User: What surface of L-fucose mutarotase from Actinomycetes does this nanobody cover?
Target: MLLHTLLHPPLLAALAASGHGGQLLLADGNYPATTIRPPHAEVIHLNLSPGVVDIDTVLRGVLDTVPLESAVLMRSPDGAAVPAHDSYRALLGPGVEVTEAERFDFYDLVRSPSVATVVATADTRICANLLITIGVRTPST
Starting nanobody: QVQLVESGGGLVQAEGSLRLSCLVSGDVRGWVSMGWYRQAPGKQREFVARIFSGGSTEYADSVRGRFTISKDNSKKTLYLQMGSLQPEDTAVYYCRLLFRRVYWGQGTQVTVSS

Folding the sequences together gives this model.
Amino acid sequence: MLLHTLLHPPLLAALAASGHGGQLLLADGNYPATTIRPPHAEVIHLNLSPGVVDIDTVLRGVLDTVPLESAVLMRSPDGAAVPAHDSYRALLGPGVEVTEAERFDFYDLVRSPSVATVVATADTRICANLLITIGVRTPST
Amino acid sequence: QVQLVESGGGLVQAEGSLRLSCLVSGDVRGWVSMGWYRQAPGKQREFVARIFSGGSTEYADSVRGRFTISKDNSKKTLYLQMGSLQPEDTAVYYCRLLFRRVYWGQGTQVTVSS
């Protein structure tokens, strides 16, 4: 067993193959992962049963593996607060630029050629979709 | 980094015309869409027009036939040609870019006097 938080071989391979500006969608259980993605994007299924696994679990593993520079949240249709978003902001920290997009703009962003991977989760929370962008690993001084 | 700078706003009489410009700086190859939004005092920001990287356009019903969106790729500039302007078109107009995330400009004021 790897001495690392993220163990999933397909997801590790996808992250290792990604570079600066490459994007991953961490999709909630209601996201249409087979129809709203670019044709070249790999779909990695992590949806065993409701809540197994959630996006927070995947995001923690990703954050231990690659640097992130930005993330996009999906706005609720009525503008109501989305509890999942508070969790993501806390996990991402102040160094990651976070923006919001309305549902159809979010879908248009996911169709971009920059999206290499869709991680289909079993997250049961509404509007929990998270689009993340890989940043630059900088040397320590 | 990517930045959006609007210009071309101002005061114009009803039935007049204006052209807004949005200069896009930085490398945005792979951009998804660019558009114009507006916000009148005390109102929520509303969609005006957008252009997709493939060239298709969309307009809000309130501006269809009066406004034209276009992009000059060589100048890296998005345009909004506004014709037959009415007092209800008075707002701050914002440029928006969808490229890996959402980018907003600072806005330009358009005021239409009767």

Model: It covers a helix bearing the target's Asp105, Asp108 and Leu109, and strands bearing Gly21, Gln23, Glu97, Thr99 and Ala101. All structures and binding outcomes here are computed, not measured. Nanobody numbering is sequential.

User: The nanobody's CDR3 residue Arg101 packs and forms a salt bridge with the target's Glu97. Does R101L give the target a stronger partner?

Model: No, a weaker one is predicted, so the start remains the working design. Leucine rests against the target's Glu97 and Thr99, but apparently nothing here offsets the lost charge pair.

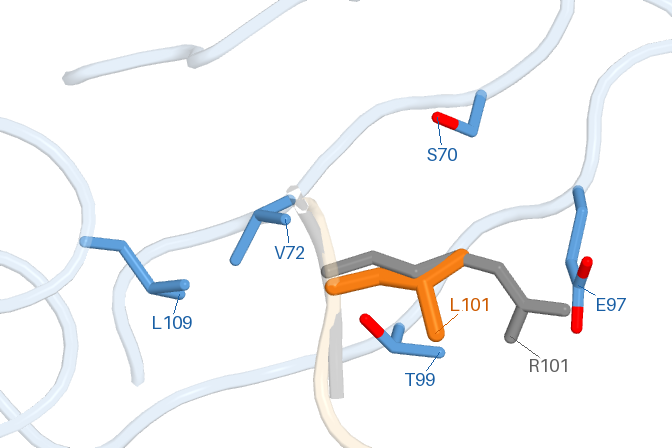
R101L near the target's Glu97 and Thr99, with the old side chain gray, the new one orange and target residues blue. Dashes in these pictures mark polar contacts in a single prediction; the discussion ignores those that don't recur across predictions.

User: Arg100, also in CDR3, lies against the target's Gly21 and Gln23, with a backbone hydrogen bond to Gln23. Is R100F bad news for binding?

Model: Yes, very bad news in the prediction. No reliable pose emerges, so the cause is unclear.

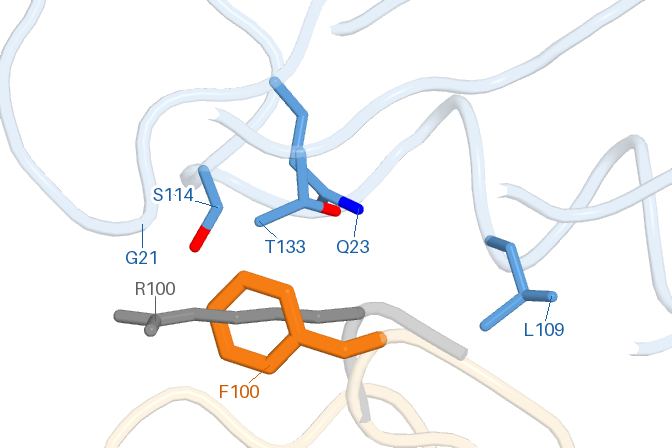
R100F near the target's Gly21 and Gln23.

User: Phe52 in CDR2 only grazes the target's Asp108. Would changing it along with Arg100, as F52R+R100F, help or hurt?

Model: It is predicted to hurt greatly. Arg52 pairs with the target's Asp108 and Phe100 meets Gln23 and Ser114, but the nanobody's Val102 loses its backbone hydrogen bond to the target's Thr99. CDR3 may sit less well.

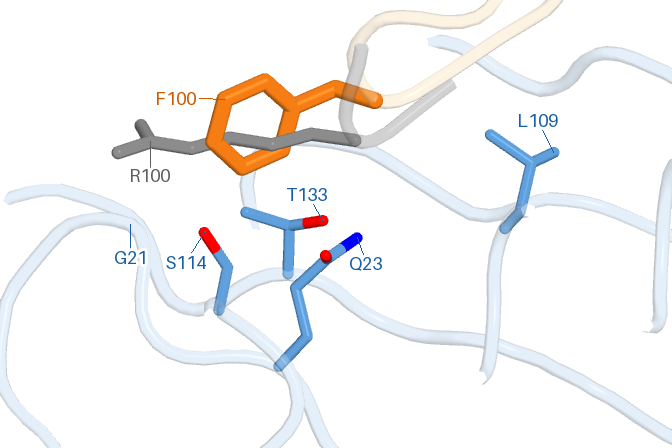
R100F near the target's Gln23 and Ser114.

User: Would F52R alone, replacing that light touch on Asp108, hurt how the nanobody sticks?

Model: No, the prediction shows little effect, and it is not kept. Arg52 forms a salt bridge with the target's Asp108, while the nanobody's Tyr37 and Arg50 gain polar contacts with the target's Asp105 and Glu102. The cost of shedding water may cancel these gains.

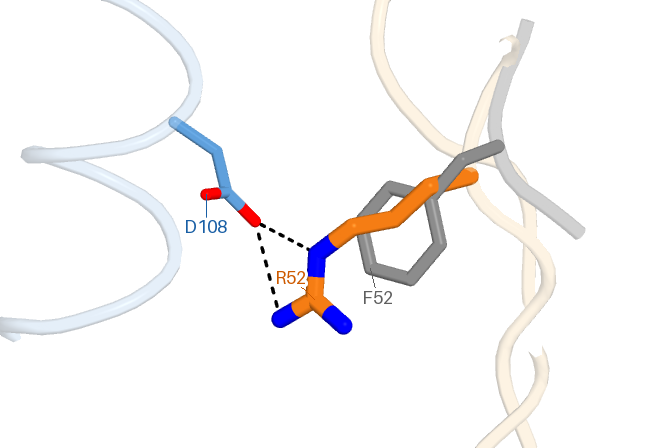
F52R beside the target's Asp108.

User: Gly54 in CDR2 has no lasting target contact. Does G54S make a stronger partner?

Model: No, a roughly equivalent one is predicted, and it is not kept. Serine makes no stable contact either, which probably explains the tie.

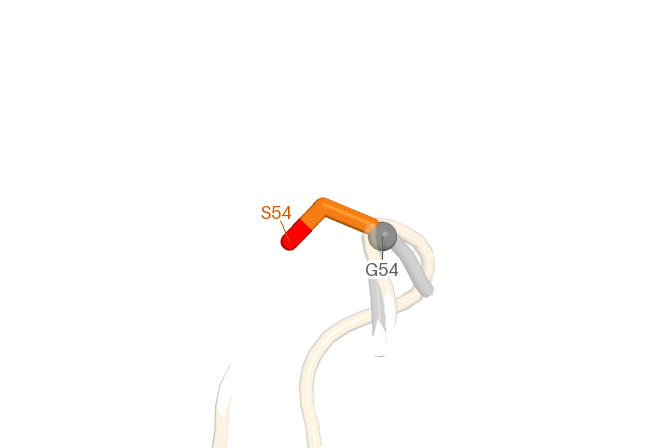
G54S, with no target residue close enough to draw.

User: Val32 in CDR1 rests on the target's Asp108 and Leu109, and Arg100 on Gly21 and Gln23. Is V32H+R100T bad news?

Model: Yes, predicted binding is far worse. The pose is too uncertain to read, and neither edit can be singled out.

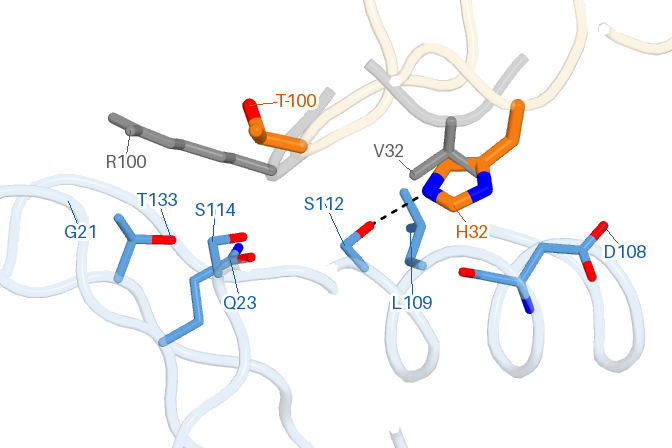
V32H+R100T near the target's Gly21, Gln23, Asp108 and Leu109.

User: Leu98 in CDR3 sits against the target's Asp105 and Leu109. Would changing it together with Arg100, as L98Y+R100N, help or hurt?

Model: It is expected to hurt badly, with no dependable pose. Tyrosine might crowd the helix, but asparagine could equally be responsible.

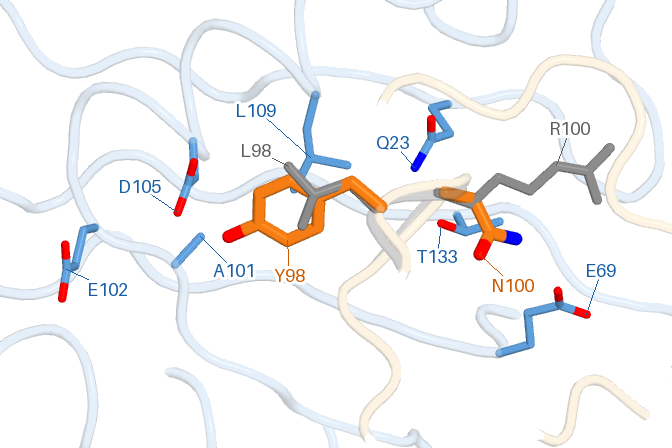
L98Y+R100N laid onto the earlier design's pose, near the target's Gln23, Asp105 and Leu109.

User: Would F52R+R101L hurt? It replaces both the touch on the target's Asp108 and the salt bridge to Glu97.

Model: No, it should actually help, and it becomes the working design. Arg52 packs and pairs with the target's Asp108, and Leu101 rests on Glu97. In the nanobody's framework, Tyr37 gains hydrogen bonds to the target's Glu102 and Asp105, and Gln44 gains one to the Asp78 backbone. Neither edit helps alone, so together they may let the nanobody settle differently.

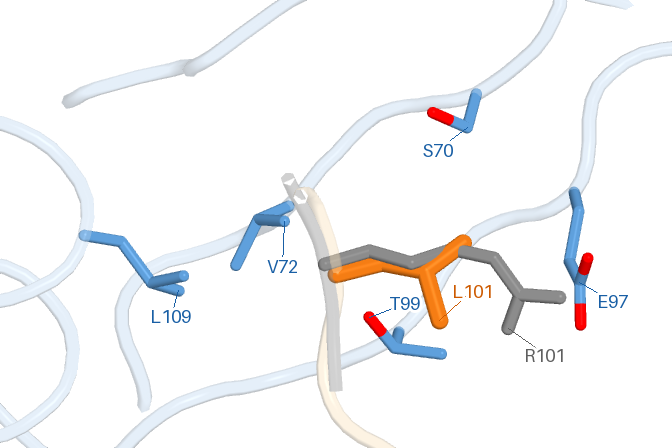
R101L near the target's Glu97 and Thr99.

User: Arg96 in CDR3 forms a salt bridge with the target's Asp105. Does R96I make a stronger partner than the working design?

Model: Yes, a stronger one is predicted, and the edit is kept. Isoleucine hardly reaches Asp105, and the nanobody's Tyr37 loses its bond to the target's Glu102, so the contacts don't explain the gain. Perhaps Arg96 is redundant, since the nanobody's Arg50 also pairs with Asp105.

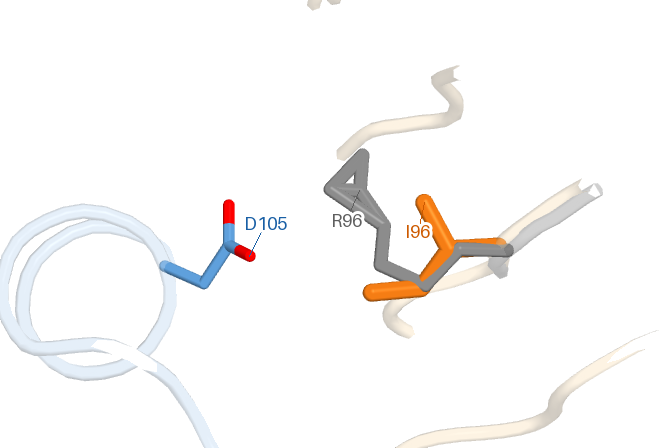
R96I beside the target's Asp105.

User: Ser33 in CDR1 brushes the target's Asp108, and Leu101 rests on Glu97. Is S33N+L101G bad news?

Model: Yes, the predicted loss is large. Asn33 still brushes Asp108, and Gly101 only skims the target's Val72, Thr99 and Leu109. The nanobody's Trp31 gains the target's Ser112 and Pro113, but Val32 loses its packing and Arg100 its backbone bond. Glycine may loosen CDR3, though neither edit is isolated.

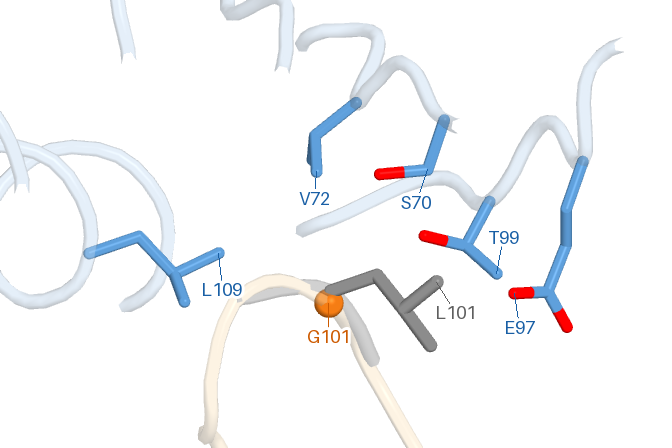
L101G near the target's Val72, Glu97 and Thr99.

User: Arg100 still lies on the target's Gly21 and Gln23. Would R100F help or hurt the current working design?

Model: It is predicted to help, and it is kept. Phe100 retains both contacts and the backbone bond to Gln23, and adds the target's Ser114. The same edit fares far worse earlier, even with F52R, so the ring probably needs a CDR3 arrangement that R101L, R96I or both allow.

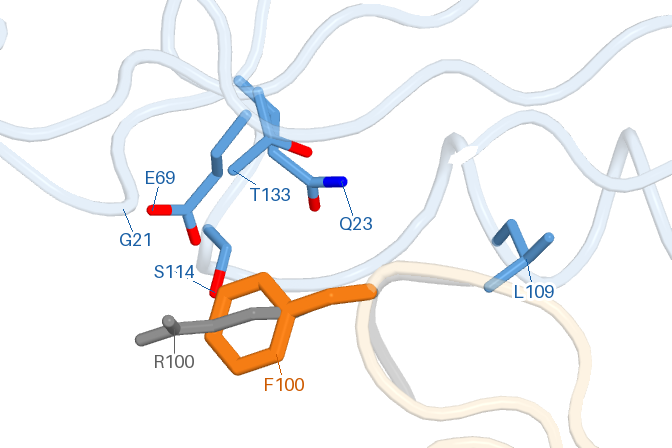
R100F near the target's Gly21, Gln23 and Ser114.

User: Would L101E, replacing the leucine against the target's Glu97, hurt?

Model: Yes, it is predicted to hurt, so leucine stays. Glutamate puts a negative charge near Glu97, and the two likely repel.

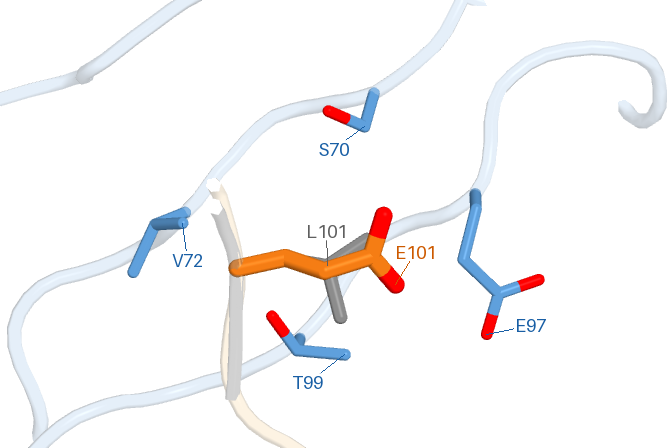
L101E near the target's Glu97.

User: Leu98 contacts the target's Asp105 and Leu109, while Val102 in CDR3 rests on Ala101 and hydrogen-bonds through its backbone to Thr99. Does L98F+V102I make a stronger partner?

Model: No, a far weaker one is predicted, without a trustworthy pose. Both side chains grow, so crowding is plausible, but the blame can't be divided.

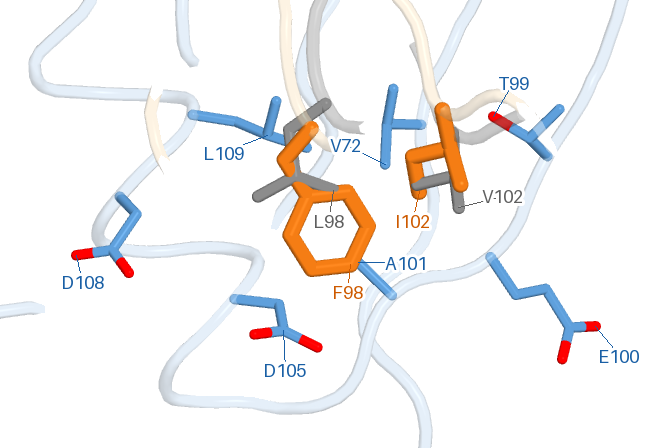
L98F+V102I near the target's Thr99, Ala101, Asp105 and Leu109.

User: Arg52 packs and pairs with the target's Asp108. Is R52G bad news?

Model: Yes, predicted binding falls sharply. Glycine makes no lasting contact, suggesting that this design relies on arginine's reach, its charge or both.

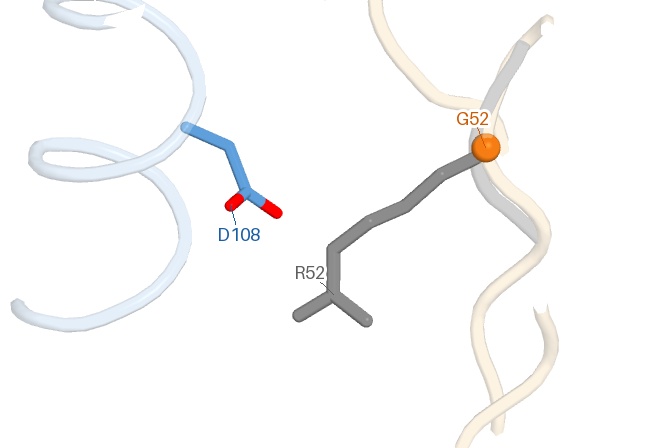
R52G beside the target's Asp108.

User: Would V102L alone help or hurt, given valine's contacts with the target's Thr99 and Ala101?

Model: It is expected to hurt. The backbone bond to Thr99 survives, but the packing on Ala101 disappears, so valine's compact shape probably fits better.

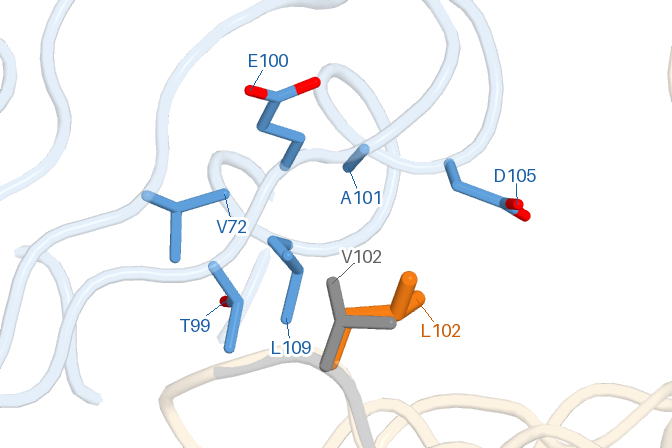
V102L near the target's Thr99 and Ala101.

User: Val32 now rests on the target's Asp108 and Ser112. Would V32G hurt?

Model: Yes, it is predicted to hurt greatly. Glycine loses both contacts, and the nanobody's Arg52 ends up near the target's like-charged Arg111. Valine may both fill space and help position the neighbouring loop.

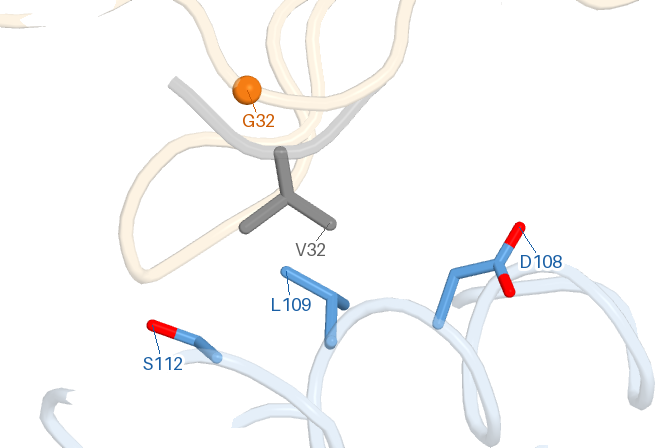
V32G near the target's Asp108 and Ser112.

User: Which design is best overall?

Model: The one carrying F52R+R96I+R100F+R101L, with a confidently modelled interface and far better predicted binding than the start.
Final nanobody: QVQLVESGGGLVQAEGSLRLSCLVSGDVRGWVSMGWYRQAPGKQREFVARIRSGGSTEYADSVRGRFTISKDNSKKTLYLQMGSLQPEDTAVYYCILLFFLVYWGQGTQVTVSS

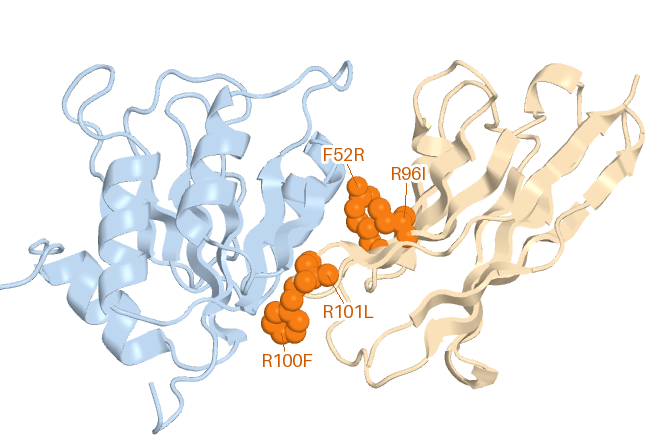
The final complex, with the target pale blue, the nanobody pale orange and the side chains that differ from the start as orange spheres.

User: What does this target want from a binder?

Model: Along its acidic helix, the predictions favor nanobody arginines at 50 and 52, facing Asp105 and Asp108, with Val32 and Leu98 packed alongside. Position 96 does better with isoleucine than with another arginine. Framework Tyr37 and Gln44 add hydrogen bonds.

Along the strands, they favor CDR3 backbone bonds to the target's Gln23 and Thr99, with phenylalanine at nanobody position 100, leucine at 101 and valine at 102. Context matters: Leu101 helps in company with Arg52, and Phe100 helps only with the other three edits in place.

They disfavor glycine at nanobody positions 32 and 52, leucine at 102, and negative charge facing the target's Glu97. Aromatics at 98 and glycine at 101 are suspect too, though they appear only in paired edits.